The target is a bacterial flavin reductase like domain-containing protein.

Target sequence: MRRAISNGMGGGLMKIEVTKDKANRIINSGQVILVSCAYKDKTNIITLAWNMPLSHKPPLLGISVAKTHFSAELIKKSKEFIVNVPSFELLNSVVYCGTHSGRDTDKFKESRLEPEKANRLIKTPLIKECIGHLECYLRDVKEVGDHFLFIGEVIYACAREDLFKETWQPEKVKLIFHLGGKFFTTSDKKIEI

Starting minibinder sequence: MLDYKEWFEEYFAGKLDEDDKEFALRYMLHRGGLDANDPETKEFVKKVKTAEEFEAFVKRLNQ

In silico complex, binder last:
């Protein structure tokens, strides 16, 4: 039986220092996405949670991609990418795409994901098994430490008709959220206020 | 923001390969608020020779 740690016993709610290399995990509850990209005869899929909406007009979003990732090179050259939203049933493919390089492999075949022709983009395939897609033109690239912030303009957006009505329907579909490292969680009930 | 003017100049100079040409055209039309399937846009695309002509066309249509 493990004894309770006595720190903060009087108040009951002690906070601890989190190391700087894990500090982002305090806010890293972002929805996990698969980013597909292509240039010439090369394609890739990467897993990331570091994404955010940035603007309504024009409709802009940002994705943060390590400078060393193969996809960073592909996106810079193609000037397009697709944000694909996986449901939780795709977690194994999500983990695969986030832990393997696509430089020398066909990520679609190895992750068992099917490429499908995009609705507006001409080079980059969407991921058929995903439940939503944001097709983006690259509007800007900002160097931010060891990452690029790719700013994309959404030129086409779609989602599964049965799963998205004004918002995702958590009673019908489980999304993926990344806590950090190898830890993931999913969505809970939708609450209307 | 990325300045695509230099890149559009490469398009009109014929310096882009076929994949980059198709993308550049679609991107230019999108930035101009133009529909690639519109007959007037299709006629303009056949005639335009420079990035400056493209920008002038976009300005006339969007005023």
């Amino acid at each position: 039986m493990r004894r309770a740690i006595s720190n903060g016993m009087g108040g009951g709610l002690m906070k601890i220092e989190v190391t700087k290399d894990k500090a982002n995990r305090i806010i890293n509850s972002g929805q996990v996405i698969l980013v597909s990209c292509a240039y010439k005869d090369k394609t890739n899929i990467i897993t990331l949670a570091w994404n955010m909406p940035l603007s309504h007009k024009p409709p802009l979003l940002g994705i943060s991609v390590a400078k060393t990732h193969f996809s960073a090179e592909l996106i810079k050259k193609s000037k397009e990418f697709i944000v694909n939203v996986p449901s939780f049933e795709l977690l194994n493919s999500v983990v695969y795409c986030g832990t393997h390089s696509g430089r020398d492999t066909d990520k679609f075949k190895e992750s068992r994901l099917e490429p499908e022709k995009a609705n507006r983009l001409i080079k980059t395939p969407l991921i058929k098994e995903c439940i939503g897609h944001l097709e983006c033109y690259l509007r800007d690239v900002k160097e931010v430490g060891d990452h690029f912030l790719f700013i994309g303009e959404v030129i086409y957006a779609c989602a599964r008709e049965d799963l998205f009505k004004e918002t995702w329907q958590p009673e019908k579909v489980k999304l993926i959220f990344h806590l950090g490292g190898k830890f993931f969680t999913t969505s809970d009930k939708k609450i209307e206020i | 923001m990325l300045d695509y003017k230099e890149w559009f100049e490469e398009y009109f100079a014929g310096k882009l390969d076929e994949d980059d040409k198709e993308f550049a055209l679609r991107y230019m039309l999108h930035r101009g608020g133009l529909d690639a399937n519109d007959p007037e846009t299709k006629e303009f695309v056949k005639k335009v020779k420079t990035a400056e002509e493209f920008e002038a066309f976009v300005k006339r249509l969007n005023q």

All structures and binding outcomes described here came from computational predictions, and none was measured.

## Round 1: Phe23→Gln

The first replacement fell in the binder's second helix. The starting design could not be placed reliably on the target, so Phe23 had no known partners. Predicted affinity was essentially unchanged, and the starting design was retained. Gln23 hydrogen-bonded to the target's Glu80 and lay against Lys123, but these contacts brought no apparent advantage.

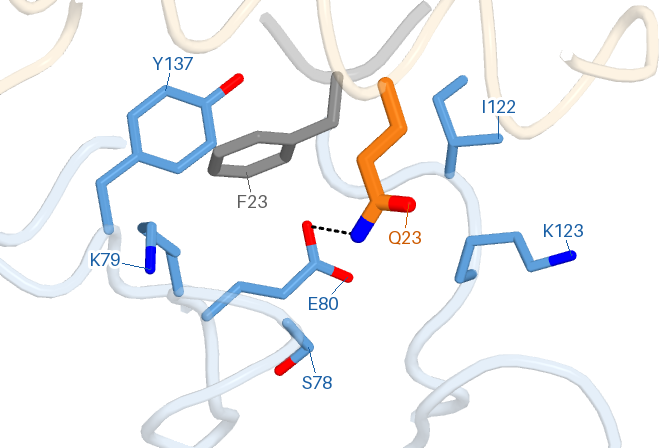
Phe23→Gln near the target's Glu80, Ile122 and Lys123, with the old side chain in gray, the new one in orange and target residues in blue. Here and below, any dashes link polar atoms that lie close in one sampled model; the text follows the consensus of the predictions, so the two can differ.

## Round 2: Met1→Glu

Met1, at the binder's N-terminus, likewise had no established contacts. Its replacement made no real difference in silico and was dropped. Glu1 formed a salt bridge with the target's Arg139 and a backbone hydrogen bond to Asp140. A charge pair on a mobile chain end may be worth little, since water competes for both partners.

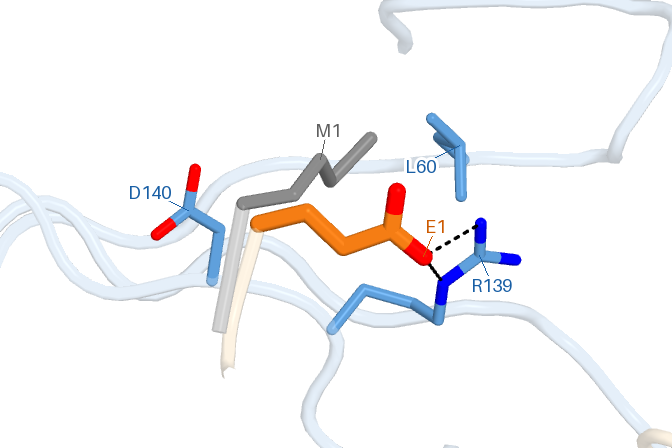
Met1→Glu with the target's Leu60, Arg139 and Asp140.

## Round 3: Phe23→Leu

Position 23 of the still unplaced starting design was changed again. This variant outperformed it in silico and became the best design so far. Leu23 settled against the target's Tyr39, Ser78 and Lys123. The site seemed to suit a medium-sized nonpolar side chain better than a rigid phenyl ring or a polar amide.

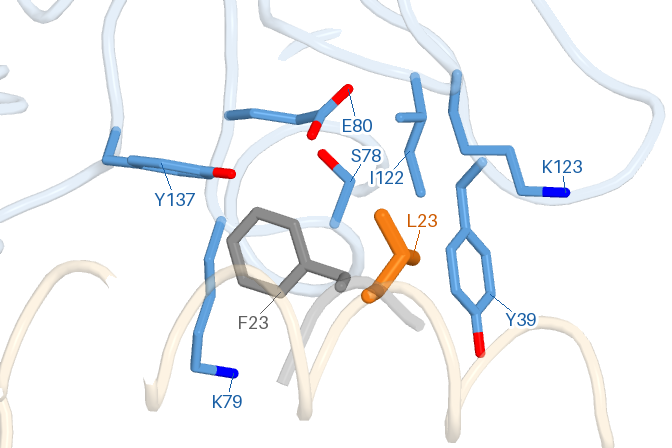
Phe23→Leu among the target's Tyr39, Ser78, Glu80 and Lys123.

## Round 4: Leu23→Ile

Leu23, in contact with the target's Tyr39, Ser78 and Lys123, was exchanged for its isomer. The replacement was predicted to destabilize the complex, and leucine stayed. The variant had no dependable binding position. Isoleucine branches at the β-carbon, next to the backbone, which may have fitted the site poorly and is also less favorable in a helix.

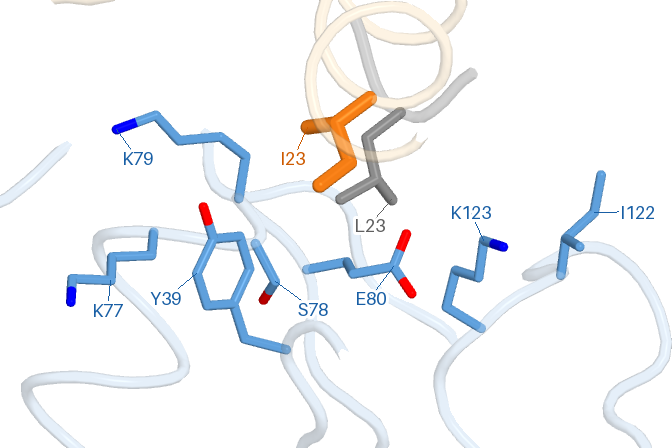
Leu23→Ile with the target's Tyr39, Ser78, Glu80 and Lys123.

## Round 5: Leu23→Val

The same leucine, resting on the same target residues, was next shortened to valine. Predicted affinity was lower, so Leu23 was kept. Once more the binder's placement became uncertain. Valine shares isoleucine's branching and has less reach, suggesting that shape mattered here as well as hydrophobicity.

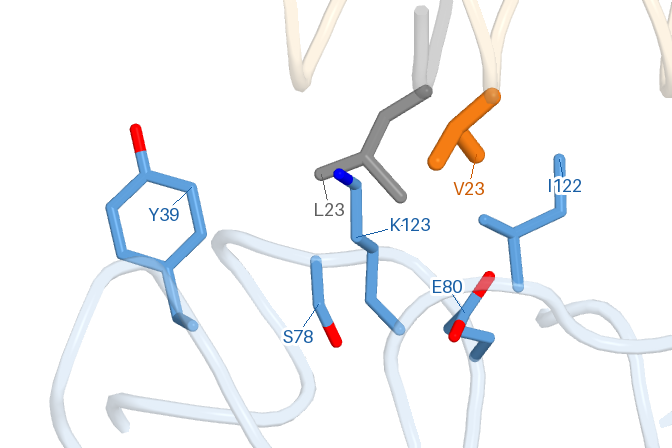
Leu23→Val with the target's Tyr39, Ser78, Glu80 and Lys123.

## Round 6: His30→Phe

Further along the second helix, His30 touched the target's Tyr137, Glu153 and Ile155 and hydrogen-bonded to Glu153. The phenylalanine variant was predicted to bind more tightly and was carried forward. Phe30 gave up the hydrogen bond but kept those neighbors and also reached Arg139. Covering this patch of target strands with a larger, nonpolar ring probably outweighed the lost polar bond.

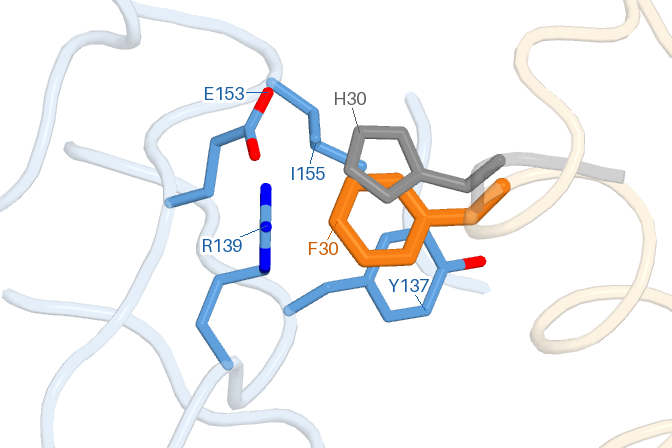
His30→Phe with the target's Tyr137, Arg139, Glu153 and Ile155.

## Round 7: Arg26→Gly

Arg26, a helical turn away, leaned on the target's Ile122. Removing its side chain was predicted to stabilize the complex, giving a new best design so far. Gly26 made a backbone hydrogen bond to the target's Tyr137. The binder's Leu23 gained contact with Glu80, while its Glu22 lost contact with Ile122. Glycine usually weakens a helix, but here the freed space may have let the helix sit more snugly.

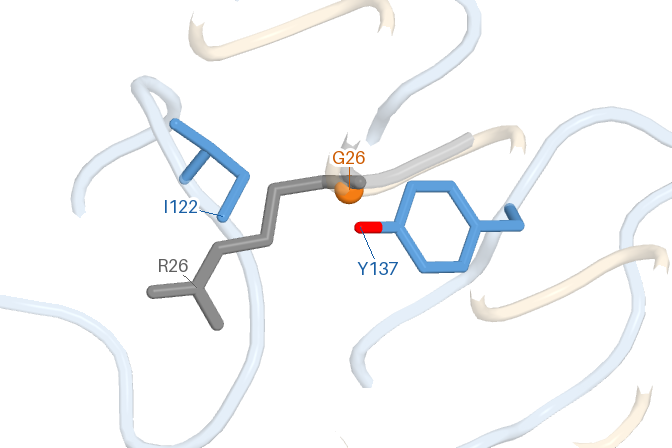
Arg26→Gly with the target's Ile122 and Tyr137.

## Round 8: Asn37→Lys

Asn37, in the loop after the second helix, had no lasting contact with the target. Predicted affinity stayed about level, and the replacement was not adopted. Lys37 found no partner either, which probably explained the neutral result, although the binder's distant Leu2 picked up the target's Arg139.

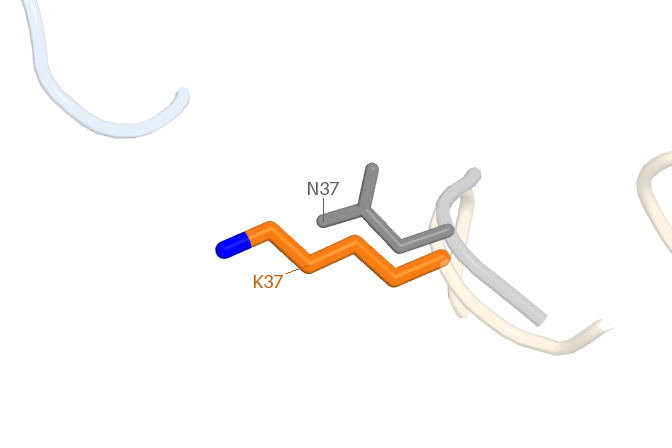
Asn37→Lys, with no target residue near enough to be drawn.

## Round 9: Asp19→Lys

Early in the second helix, Asp19 formed a salt bridge with the target's Lys123. With the charge reversed, the binder was predicted to bind far more weakly, and the variant was discarded. No trustworthy docked arrangement remained. The likely cause was that attraction had turned into repulsion near the target's Lys123 and Lys40.

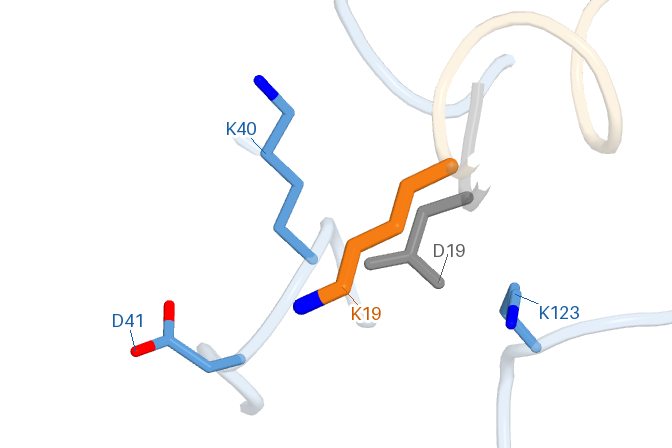
Asp19→Lys with the target's Lys40, Asp41 and Lys123.

## Round 10: Glu22→Lys/Gly32→Lys/Asp35→Tyr

Three replacements came together. In the second helix, Glu22 only grazed the target's Ile122 and Lys123, while Gly32 made no persistent contact, and neither did Asp35 in the following loop. The combination outperformed the best design so far in silico, and all three were kept.

Lys22 just brushed Ile122 and Lys32 stayed clear of the target, whereas Tyr35 lay against Arg120 and Ile155. The binder's Asn37 now hydrogen-bonded to the backbone of the target's Arg120 and Leu121. Its Leu2 traded Lys79 for Arg139, and its Arg31 was no longer close to the like-charged Arg139. Anchoring of the loop was a plausible reason for the gain, but no single replacement could be credited.

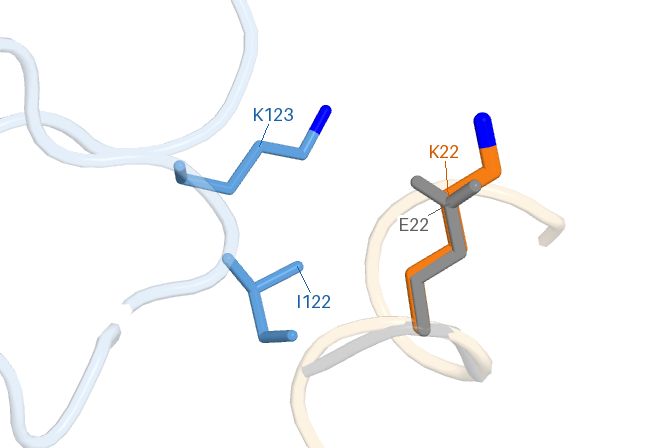
Glu22→Lys with the target's Ile122 and Lys123.

## Round 11: Leu2→Val

Near the N-terminus, Leu2 touched the target's Leu138 and Arg139, and its backbone hydrogen-bonded to that of Arg139. Valine left predicted affinity about where it was, so leucine remained. Val2 preserved these interactions and added contacts with Lys79 and Asp140. The backbone bond, available to either residue, may have mattered more than side-chain shape.

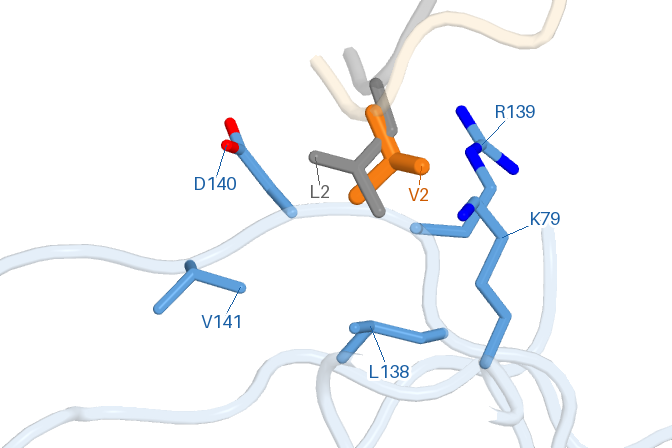
Leu2→Val with the target's Lys79, Leu138, Arg139 and Asp140.

## Round 12: Arg31→Glu

Arg31, late in the second helix, had no consistent target partner. The variant performed on a par with the best design so far in silico and was set aside. Glu31 made only glancing contact with the target's Arg139, apparently too little for the opposite charges to help. Elsewhere, the binder's Tyr4 met Lys79, while Leu2 lost its packing with Leu138 and Arg139.

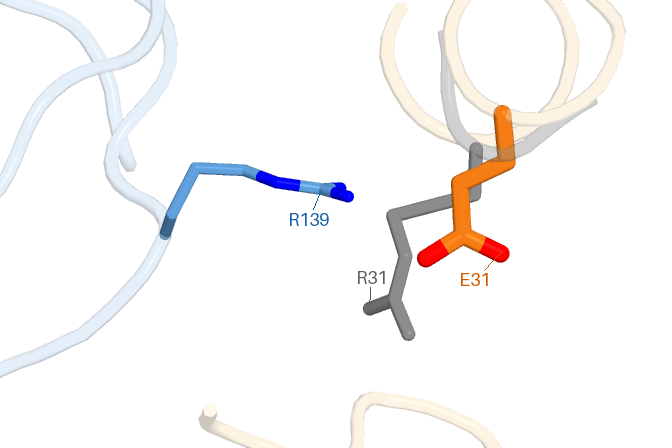
Arg31→Glu with the target's Arg139.

## Round 13: Asn37→Tyr

By now Asn37 was hydrogen-bonded to the backbone of the target's Arg120 and Leu121. Predicted affinity was much lower with tyrosine, and asparagine was retained. The variant could no longer be positioned with confidence. A bulky ring probably could not reproduce the small amide's bonds and may have crowded the target loop. Lysine had been tolerated here in round 8, but that was before these bonds existed.

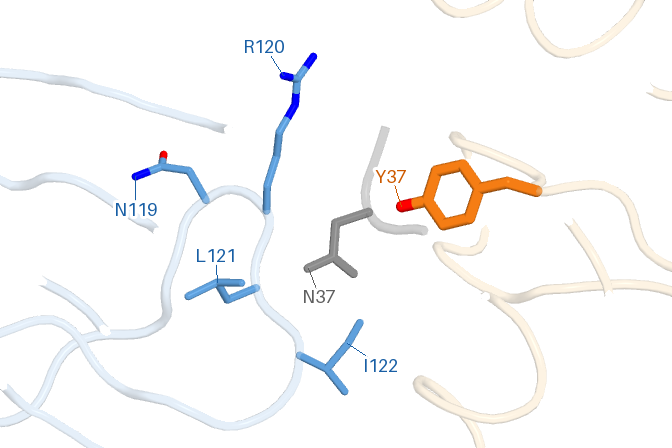
Asn37→Tyr, laid onto the earlier design's pose, with the target's Asn119, Arg120, Leu121 and Ile122.

## Round 14: Tyr35→Trp

In the same binder loop, Tyr35 rested on the target's Arg120 and Ile155. The tryptophan variant underperformed in silico and was not kept. Trp35 still touched Arg120 but lost Ile155. Asn37's hydrogen bonds to the target backbone also disappeared, as did a salt bridge from the binder's Asp38 to Arg120. The larger ring seemed to have shifted the whole loop out of place.

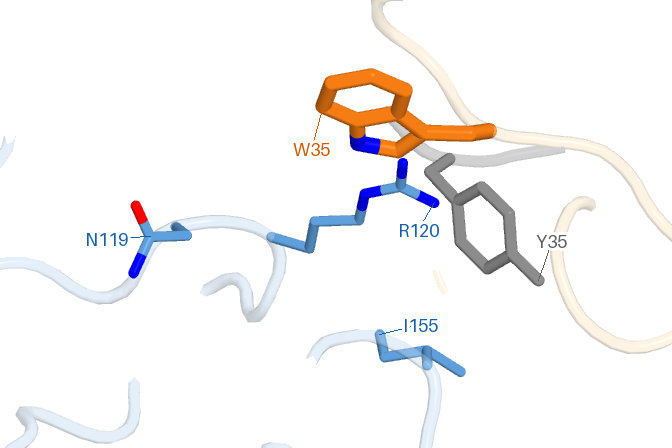
Tyr35→Trp with the target's Asn119, Arg120 and Ile155.

## Round 15: Tyr27→Arg

In the middle of the second helix, Tyr27 contacted the target's Lys79 and Tyr137 and hydrogen-bonded to the backbone of Leu138. Arginine was predicted to destabilize the complex severely, so tyrosine stayed.

Arg27 still touched Tyr137 and bonded to the backbone of both Lys79 and Leu138. The binder's Met1 and Tyr4 gained contacts, but Asp20 lost its salt bridge with the target's Lys40, Leu23 lost Ile122 and Leu2 lost its packing with Arg139. Hydrogen bonds apparently could not substitute for the ring, and a positive charge near Lys79 and Arg139 may have added to the cost.

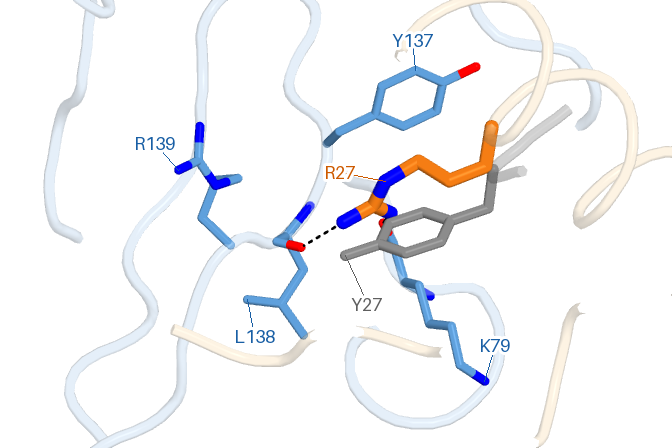
Tyr27→Arg with the target's Lys79, Tyr137, Leu138 and Arg139.

## The resulting design

The best design overall came from round 10 and carried Glu22→Lys/Phe23→Leu/Arg26→Gly/His30→Phe/Gly32→Lys/Asp35→Tyr. It had a confidently modelled interface and was predicted to bind far more tightly than the starting design.

Final sequence: MLDYKEWFEEYFAGKLDEDDKKLALGYMLFRKGLYANDPETKEFVKKVKTAEEFEAFVKRLNQ

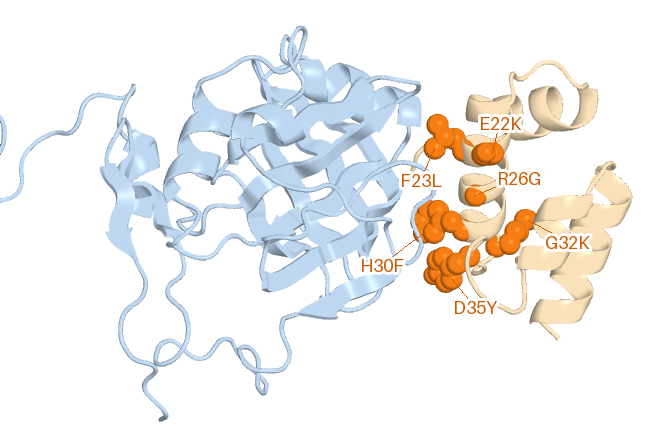
The whole final complex, with the target in pale blue, the binder in pale orange and side chains that differ from the start as orange spheres.

## What this target wants from a binder

The predictions favored a helix presenting nonpolar and aromatic side chains: Leu23 against the target's Tyr39, Ser78, Glu80 and Ile122, Tyr27 against Lys79 and Tyr137, and Phe30 over Tyr137, Arg139, Glu153 and Ile155. At binder position 26, glycine was preferred to arginine.

In the following loop, they favored Tyr35 on the target's Arg120 and Ile155, with Asn37 bonding to the target backbone and Asp38 pairing with Arg120. Across the interface, the binder's acidic Asp17 and Asp20 met Lys40, while Trp7 touched Lys79 and the N-terminal backbone bonded to Arg139 and Asp140.

The predictions argued against β-branched residues at binder position 23, a positive charge at 19 or 27, tryptophan at 35 and tyrosine at 37. The replacements tried at peripheral positions 1, 2 and 31 offered no predicted benefit, even when they added contacts.